Tuning an antibody against a Bacteroidales DUF3791 protein

The target is a DUF3791 domain-containing protein from Bacteroidales: MDLEINDKNLYLLLPGKVSRMVQIYSHEYNIPIIEALKRFYLSDTYKKLADETTKLWHYGAVALYQEFIDELKNKENENGNK

The starting antibody Fv (chains numbered sequentially, H: heavy, L: light, target residues unprefixed): VH: EVQLVESGGGLVQPGGSLRLSCAASGFTFSYYRVSWVRQAPGKGLEWVATIKAIPSTPYYLDSVKGRFTISRDSSKNTLYLQMNSLRAEDTAVYYCAPSSDFGFEYWGQGTLVTVSS VL: DIQMTQSPSSLSASVGDRVTITCKASQNINKYLAWYQQKPGKAPKTLIYLASKLHTGVPSRFSGSGSGTDFTLTISSLQPEDFATYFCLQDFSYPLTFGQGTKVEIK

Modelled complex:
Amino acid sequence: MDLEINDKNLYLLLPGKVSRMVQIYSHEYNIPIIEALKRFYLSDTYKKLADETTKLWHYGAVALYQEFIDELKNKENENGNK
Amino acid sequence: EVQLVESGGGLVQPGGSLRLSCAASGFTFSYYRVSWVRQAPGKGLEWVATIKAIPSTPYYLDSVKGRFTISRDSSKNTLYLQMNSLRAEDTAVYYCAPSSDFGFEYWGQGTLVTVSS
Amino acid sequence: DIQMTQSPSSLSASVGDRVTITCKASQNINKYLAWYQQKPGKAPKTLIYLASKLHTGVPSRFSGSGSGTDFTLTISSLQPEDFATYFCLQDFSYPLTFGQGTKVEIK
């Protein structure tokens, strides 16, 4: 079923996607769920997900998790290169 | 149960082409980063190509760039590697290796590609 | 490109021995390091991911440690089924690169 997502109804999808993604992150990195949640909410990946125009809401939690991990890798690589 | 079956390998002359396929069951390729990894006879493992889930961006080993194309077909839950302008050094067993997050979690059985005159 | 150097290239050991294999990255890869086991004629199997996390079904005698550039795979008490070749992989940046492998043989 195709739901037309806009800036007024995106909030209905976000808690489920965030919860599943953050559970994966917390489990795989052995970090407390609250810390994982804080790190994700501060990420560029979350900002893009929360912006309806990016269309990232089309993707499931696993694909979004991989995007977040890629962001972490890129930021660490940039810091290490300086 | 995750099952990955590679196919499409065979004997081919230098300059020829092959298309490898990896069919999945119990696993949905469009949700994951997925890779091809090869192993020449008696040698170590070598990463060949990866296609990401978001965005669906391909990455290639330099020596295959421009000759190999990784792709997937979500409707068939199948990963492909189109190999053109094959060279003797491309001779290897090719493994399909999806990853959820960290390296390659699952491996297929491999398909042998032999490039020889 | 990040080079991964495994040490040793091969080793001989007896059942019950503690075995240590190292993998050194040419630059900082954080914890994005995995270990694989491969027996002749078989596909590799995942042992360790994120430097230290055991993959499902892997015996607890396997452990991984390290971060940054220096990583270690340890087998606390070698079993007959552990004679195989072991590879590390960095999954920090493209191109992804494997170590050259370490063959563990019966002494």

All structures and outcomes here are computed predictions, and none has been checked by experiment.

Problem: H:R33, in CDR-H1, hydrogen bonds through its backbone to Q66 and sits near the similarly charged K73. What does H:R33->P do?

Solution: Predicted binding is reduced, and the starting design stays. The mutant cannot be placed reliably on the target. Proline lacks a backbone NH and restricts the chain, which may disrupt the Q66 bond.

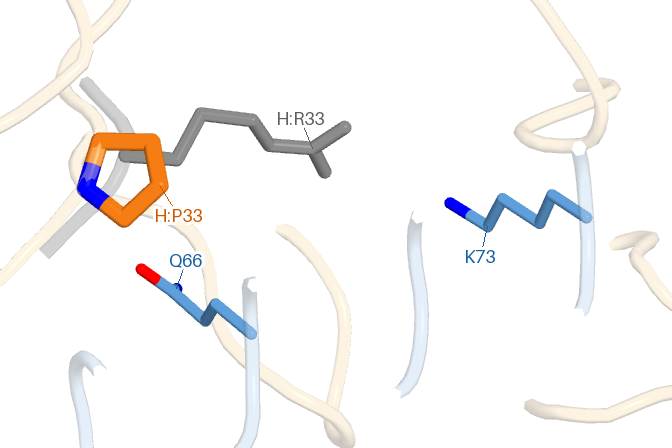
H:R33->P laid onto the earlier pose near Q66 and K73, with the old side chain gray, the new one orange and target residues blue. Dashes in these pictures mark polar contacts in a single prediction; the text counts only contacts that most of the models share.

Problem: L:K53, in CDR-L2, bonds to the H27 backbone and rests against E28. How does L:K53->R compare?

Solution: Predicted binding is unchanged, so the mutation is set aside. Arginine keeps both contacts, suggesting that either long, positive side chain serves.

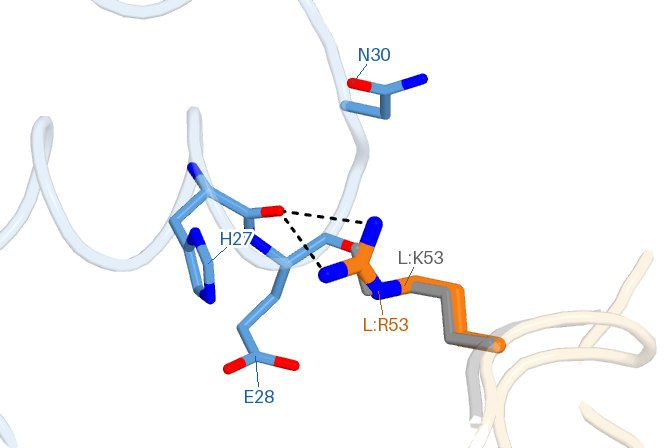
L:K53->R with H27, E28 and N30.

Problem: H:D101, in CDR-H3, only grazes Q66 and K73. What follows from H:D101->S?

Solution: The mutant scores above the starting design and becomes the current lead. Serine nestles against I69 and makes a backbone hydrogen bond to K73. H:R33 gains a salt bridge with D70 and H:F102 reaches I69, although L:Y49 loses E28 and L:L50 loses Y29. A small, neutral residue probably fits better than an acid beside greasy I69 and acidic E28 and D70.

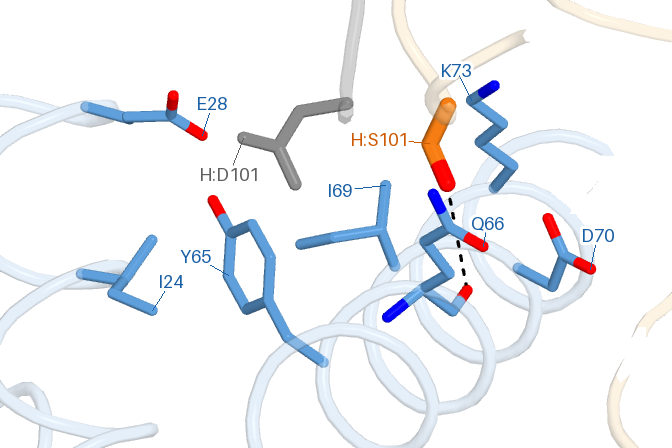
H:D101->S among target residues including E28, I69, D70 and K73.

Problem: H:Y31, in CDR-H1, just brushes A63. Does H:Y31->F matter?

Solution: It ties with the current lead in the prediction and is not kept. Phenylalanine is equally distant, so the hydroxyl apparently contributes little.

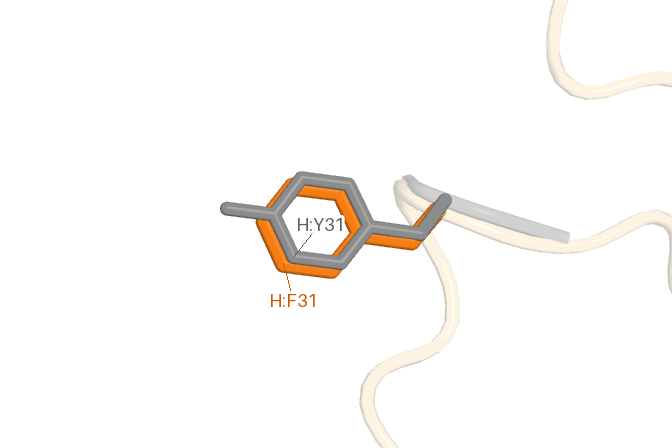
H:Y31->F, with no target residue close enough to draw.

Problem: H:S100 skims Q66, H:F102 lies against E28, Y29, Y65 and I69, and L:Y32 in CDR-L1 bonds to Y29 while touching it and K73. What happens with H:S100->D, H:F102->W and L:Y32->F together?

Solution: Predicted binding is sharply reduced, and all are dropped. No dependable pose emerges. Added charge, a bulkier ring or the lost hydroxyl could each be responsible, and this mutant cannot separate them.

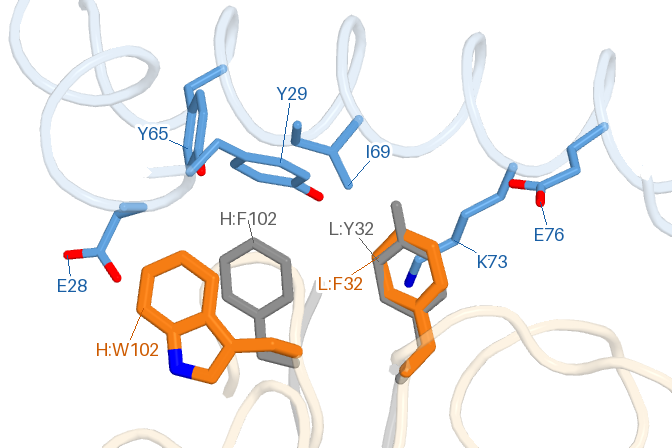
H:F102->W and L:Y32->F with target residues including E28, Y29, I69 and K73.

Problem: H:Y32, in CDR-H1, leans on V62. What about a larger ring, H:Y32->W?

Solution: The prediction is level, and the current lead stands. Tryptophan leans on V62 too, and its extra surface finds no new partner.

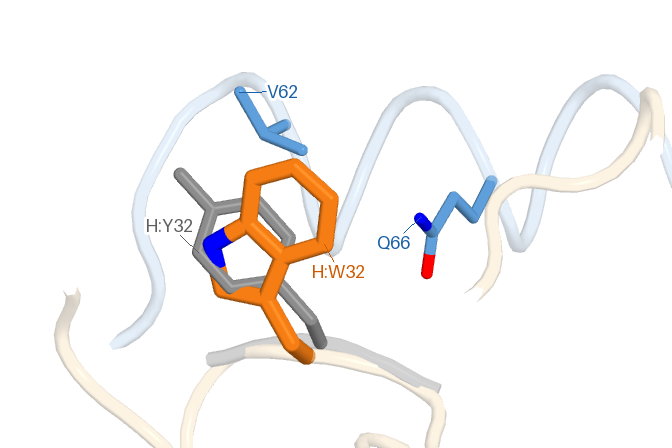
H:Y32->W beside V62 and Q66.

Problem: L:Y32 hydrogen bonds to Y29 and presses against Y29 and K73. How does L:Y32->P fare?

Solution: It comes out far behind in the prediction, with no trustworthy pose, and is discarded. Proline removes both ring and hydroxyl and may bend the loop. Both mutants lacking this tyrosine fall heavily, suggesting that it is an anchor.

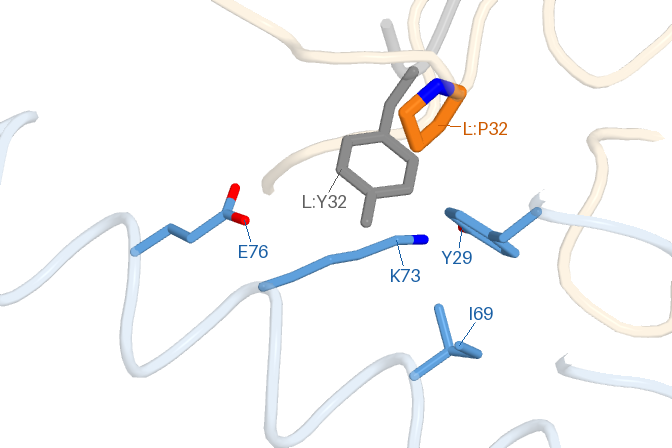
L:Y32->P with Y29, I69, K73 and E76.

Problem: H:Y31 has only its faint contact with A63. What does H:Y31->D do?

Solution: Predicted binding is improved, making this the current lead. Aspartate bonds to the G60 backbone, sits against G60 and V62, and forms a backbone-to-backbone bond with A63. H:R33 adds a bond to Q66, and L:Y32 now touches and bonds to E76. A short acid plausibly suits this helix start, where backbone NH groups are exposed, better than either aromatic ring.

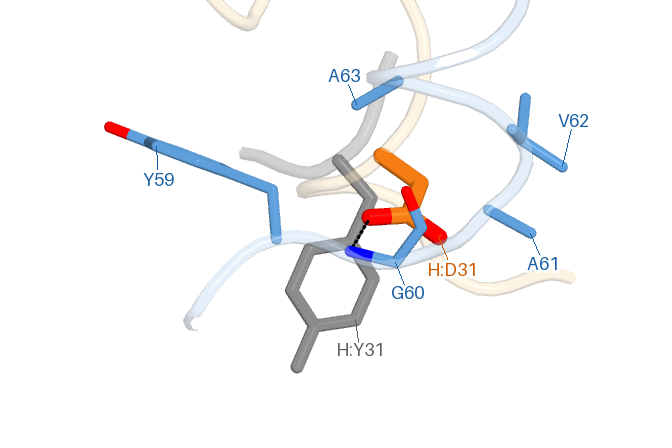
H:Y31->D beside the target stretch from Y59 to A63.

Problem: L:N30, in CDR-L1, hardly reaches E76. What is the effect of L:N30->K?

Solution: Predicted binding holds steady, so asparagine stays. Lysine lies along E76 and bonds to its backbone, but such exposed contacts may barely repay the cost of ordering a flexible side chain.

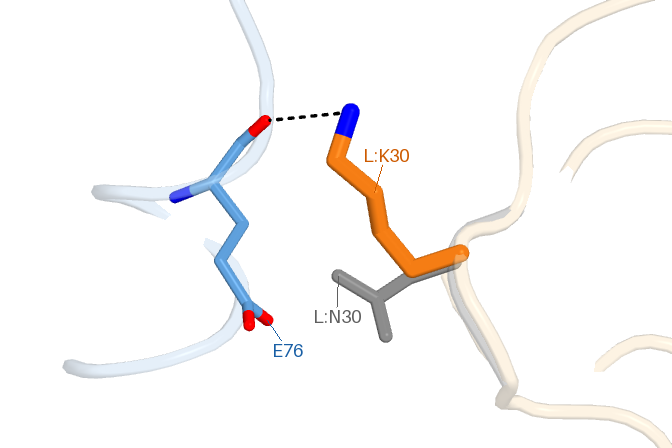
L:N30->K next to E76.

Problem: H:S100 grazes Q66, H:S101 meets I69 and bonds to K73, and L:F92 in CDR-L3 covers K73, E76 and N77. How do H:S100->N, H:S101->G and L:F92->L fare together?

Solution: The mutant scores alongside the current lead and is not adopted. Asparagine still grazes Q66, glycine keeps the K73 bond without I69, and leucine holds K73 and N77. L:N30 picks up a bond to E76, while H:D31 loses G60 and its A63 bond. Gains and losses may cancel.

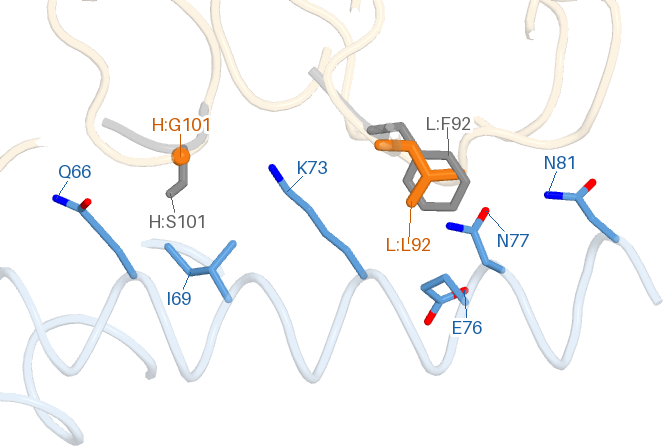
L:F92->L and H:S101->G with target residues including I69, K73, E76 and N77.

Problem: L:N28, in CDR-L1, has only a glancing contact with G80. Does L:N28->Q change anything?

Solution: Predicted binding is unchanged, and the mutation is left out. Glutamine finds no lasting partner, as might be expected at the rim.

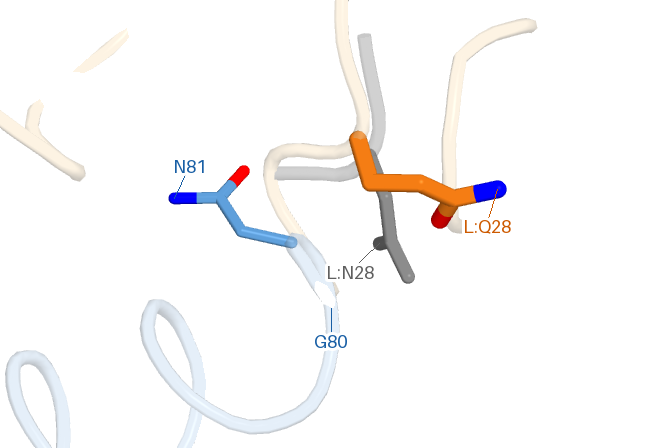
L:N28->Q near G80 and N81.

Problem: H:S101 contacts I69 and K73, H:F102 spans E28, Y29, Y65 and I69, and L:F92 covers K73, E76 and N77. What about H:S101->G, H:F102->I and L:F92->L?

Solution: The prediction is a draw, leaving the current lead in place. Glycine makes only faint contacts, isoleucine keeps just I69, and leucine retains K73 and N77. H:R33 loses a Q66 bond and an E67 salt bridge, while L:L50 regains Y29 and L:N28 bonds to N81. The contacts do not readily explain the tie, but the H:F102 ring appears replaceable in this combination.

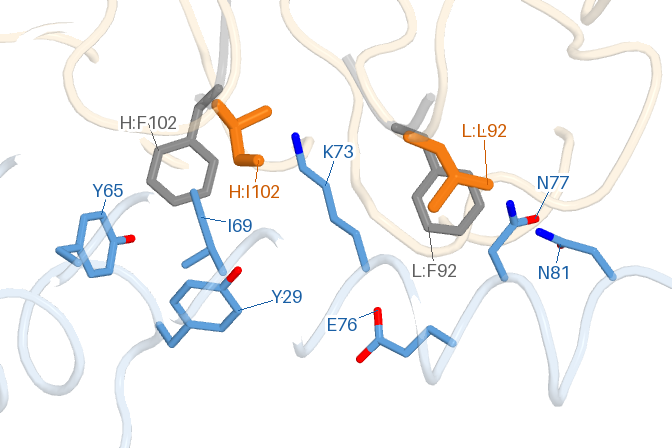
L:F92->L and H:F102->I with target residues including Y29, Y65, I69 and K73.

Problem: L:K53 bonds to the H27 backbone and N30 and touches E28, L:F92 covers K73, E76 and N77, and L:S93 has no stable partner. What comes of L:K53->N, L:F92->L and L:S93->K?

Solution: The mutant comes out ahead in the prediction, and all three enter the current lead. Asparagine bonds to the E28 backbone and N30, leucine rests on K73, and lysine brushes N77. H:D31 trades G60 and its A63 bond for a backbone bond to Q66, H:S100 makes one too, and H:S101 bonds to E28. The whole interface may have settled differently, and no single mutation can take the credit.

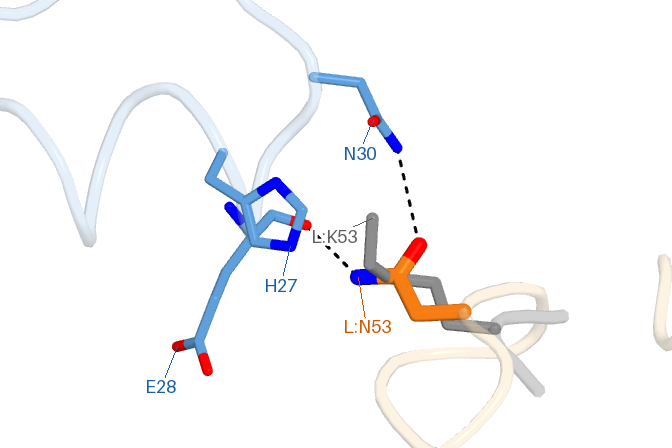
L:K53->N with H27, E28 and N30.

Problem: H:D31 now touches V62 and makes a backbone bond to Q66. What does the reversion H:D31->Y do?

Solution: It scores below the current lead, so aspartate remains. Tyrosine only skims V62, A63 and Q66, though H:S99 gains a backbone bond to Q66. Aspartate is favored even without its G60 bond, perhaps because its compact shape lets the loop approach closely.

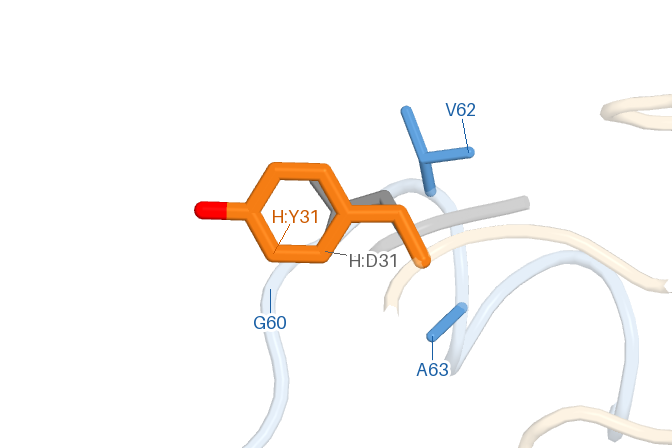
H:D31->Y near G60, V62 and A63.

Problem: H:S101 bonds to E28 and sits against Y65. What does H:S101->G do alone?

Solution: Predicted binding is reduced, and serine is retained. Glycine makes only a backbone bond to K73. H:S100 loses its Q66 bond, H:F102 its K73 contact and L:Y32 its E76 bond, while H:Y32 gains V62 and H:S99 bonds to Q66. The hydroxyl probably matters in this pose. Glycine's earlier ties came with other mutations, before serine had reached E28.

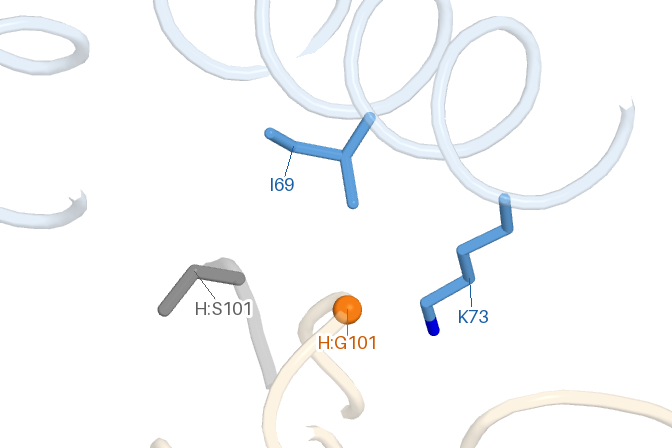
H:S101->G near I69 and K73, with the old binder laid onto the new pose.

Problem: In CDR-H2, H:I54 fits against Y59, A63, L64 and E67, and H:P55 against Y59, while L:L92 rests on K73. How do H:I54->R, H:P55->K and L:L92->Y compare?

Solution: This mutant falls behind in the prediction and is not kept. Arginine retains only Y59, and lysine has no consistent contact. Tyrosine adds E76 and N77, bonding to the N77 backbone, and L:K93 also bonds to N77. Putting charges on a largely hydrophobic patch may outweigh those gains, though the mutations are not tested separately.

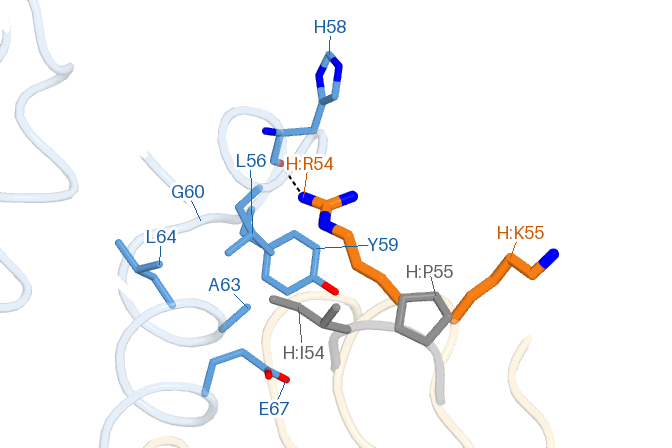
H:I54->R and H:P55->K with target residues including Y59, A63, L64 and E67.

The best design overall carries H:Y31->D, H:D101->S, L:K53->N, L:F92->L and L:S93->K. It scores far above the start, with a confidently predicted interface: VH: EVQLVESGGGLVQPGGSLRLSCAASGFTFSDYRVSWVRQAPGKGLEWVATIKAIPSTPYYLDSVKGRFTISRDSSKNTLYLQMNSLRAEDTAVYYCAPSSSFGFEYWGQGTLVTVSS VL: DIQMTQSPSSLSASVGDRVTITCKASQNINKYLAWYQQKPGKAPKTLIYLASNLHTGVPSRFSGSGSGTDFTLTISSLQPEDFATYFCLQDLKYPLTFGQGTKVEIK

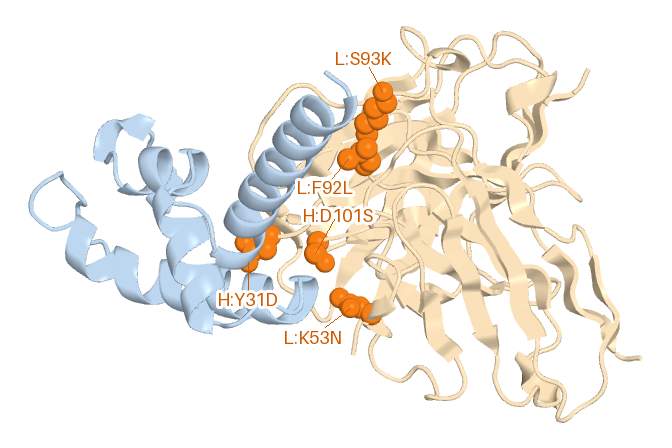
The final complex, with the target pale blue, the binder pale orange and the changed side chains as orange spheres.

For this target, the predictions favor a short acid at H:31 beside V62 and Q66, and a small hydroxyl at H:101 beside E28 and Y65. The acidic E67 and D70 are met by positive side chains, H:K52 for both and H:R33 for D70, with H:R33 also bonding to Q66. Hydrophobic H:A53, H:I54 and H:P55 cover the patch around Y59, A63 and L64, and H:F102 lies against E28, Y29, I69 and K73, although isoleucine is tolerated in one combination.

On the light chain, the predictions favor tyrosine at L:32, bridging Y29, K73 and E76, while the untested L:D91 pairs with K73. Asparagine at L:53, leucine at L:92 and lysine at L:93 are supported as a set. They disfavor proline at H:33 or L:32, aromatic rings at H:31, aspartate at H:101 (and glycine in the final design), and probably long positive side chains at H:54 and H:55. The substitutions tried at L:28, L:30 and H:32 bring no predicted gain.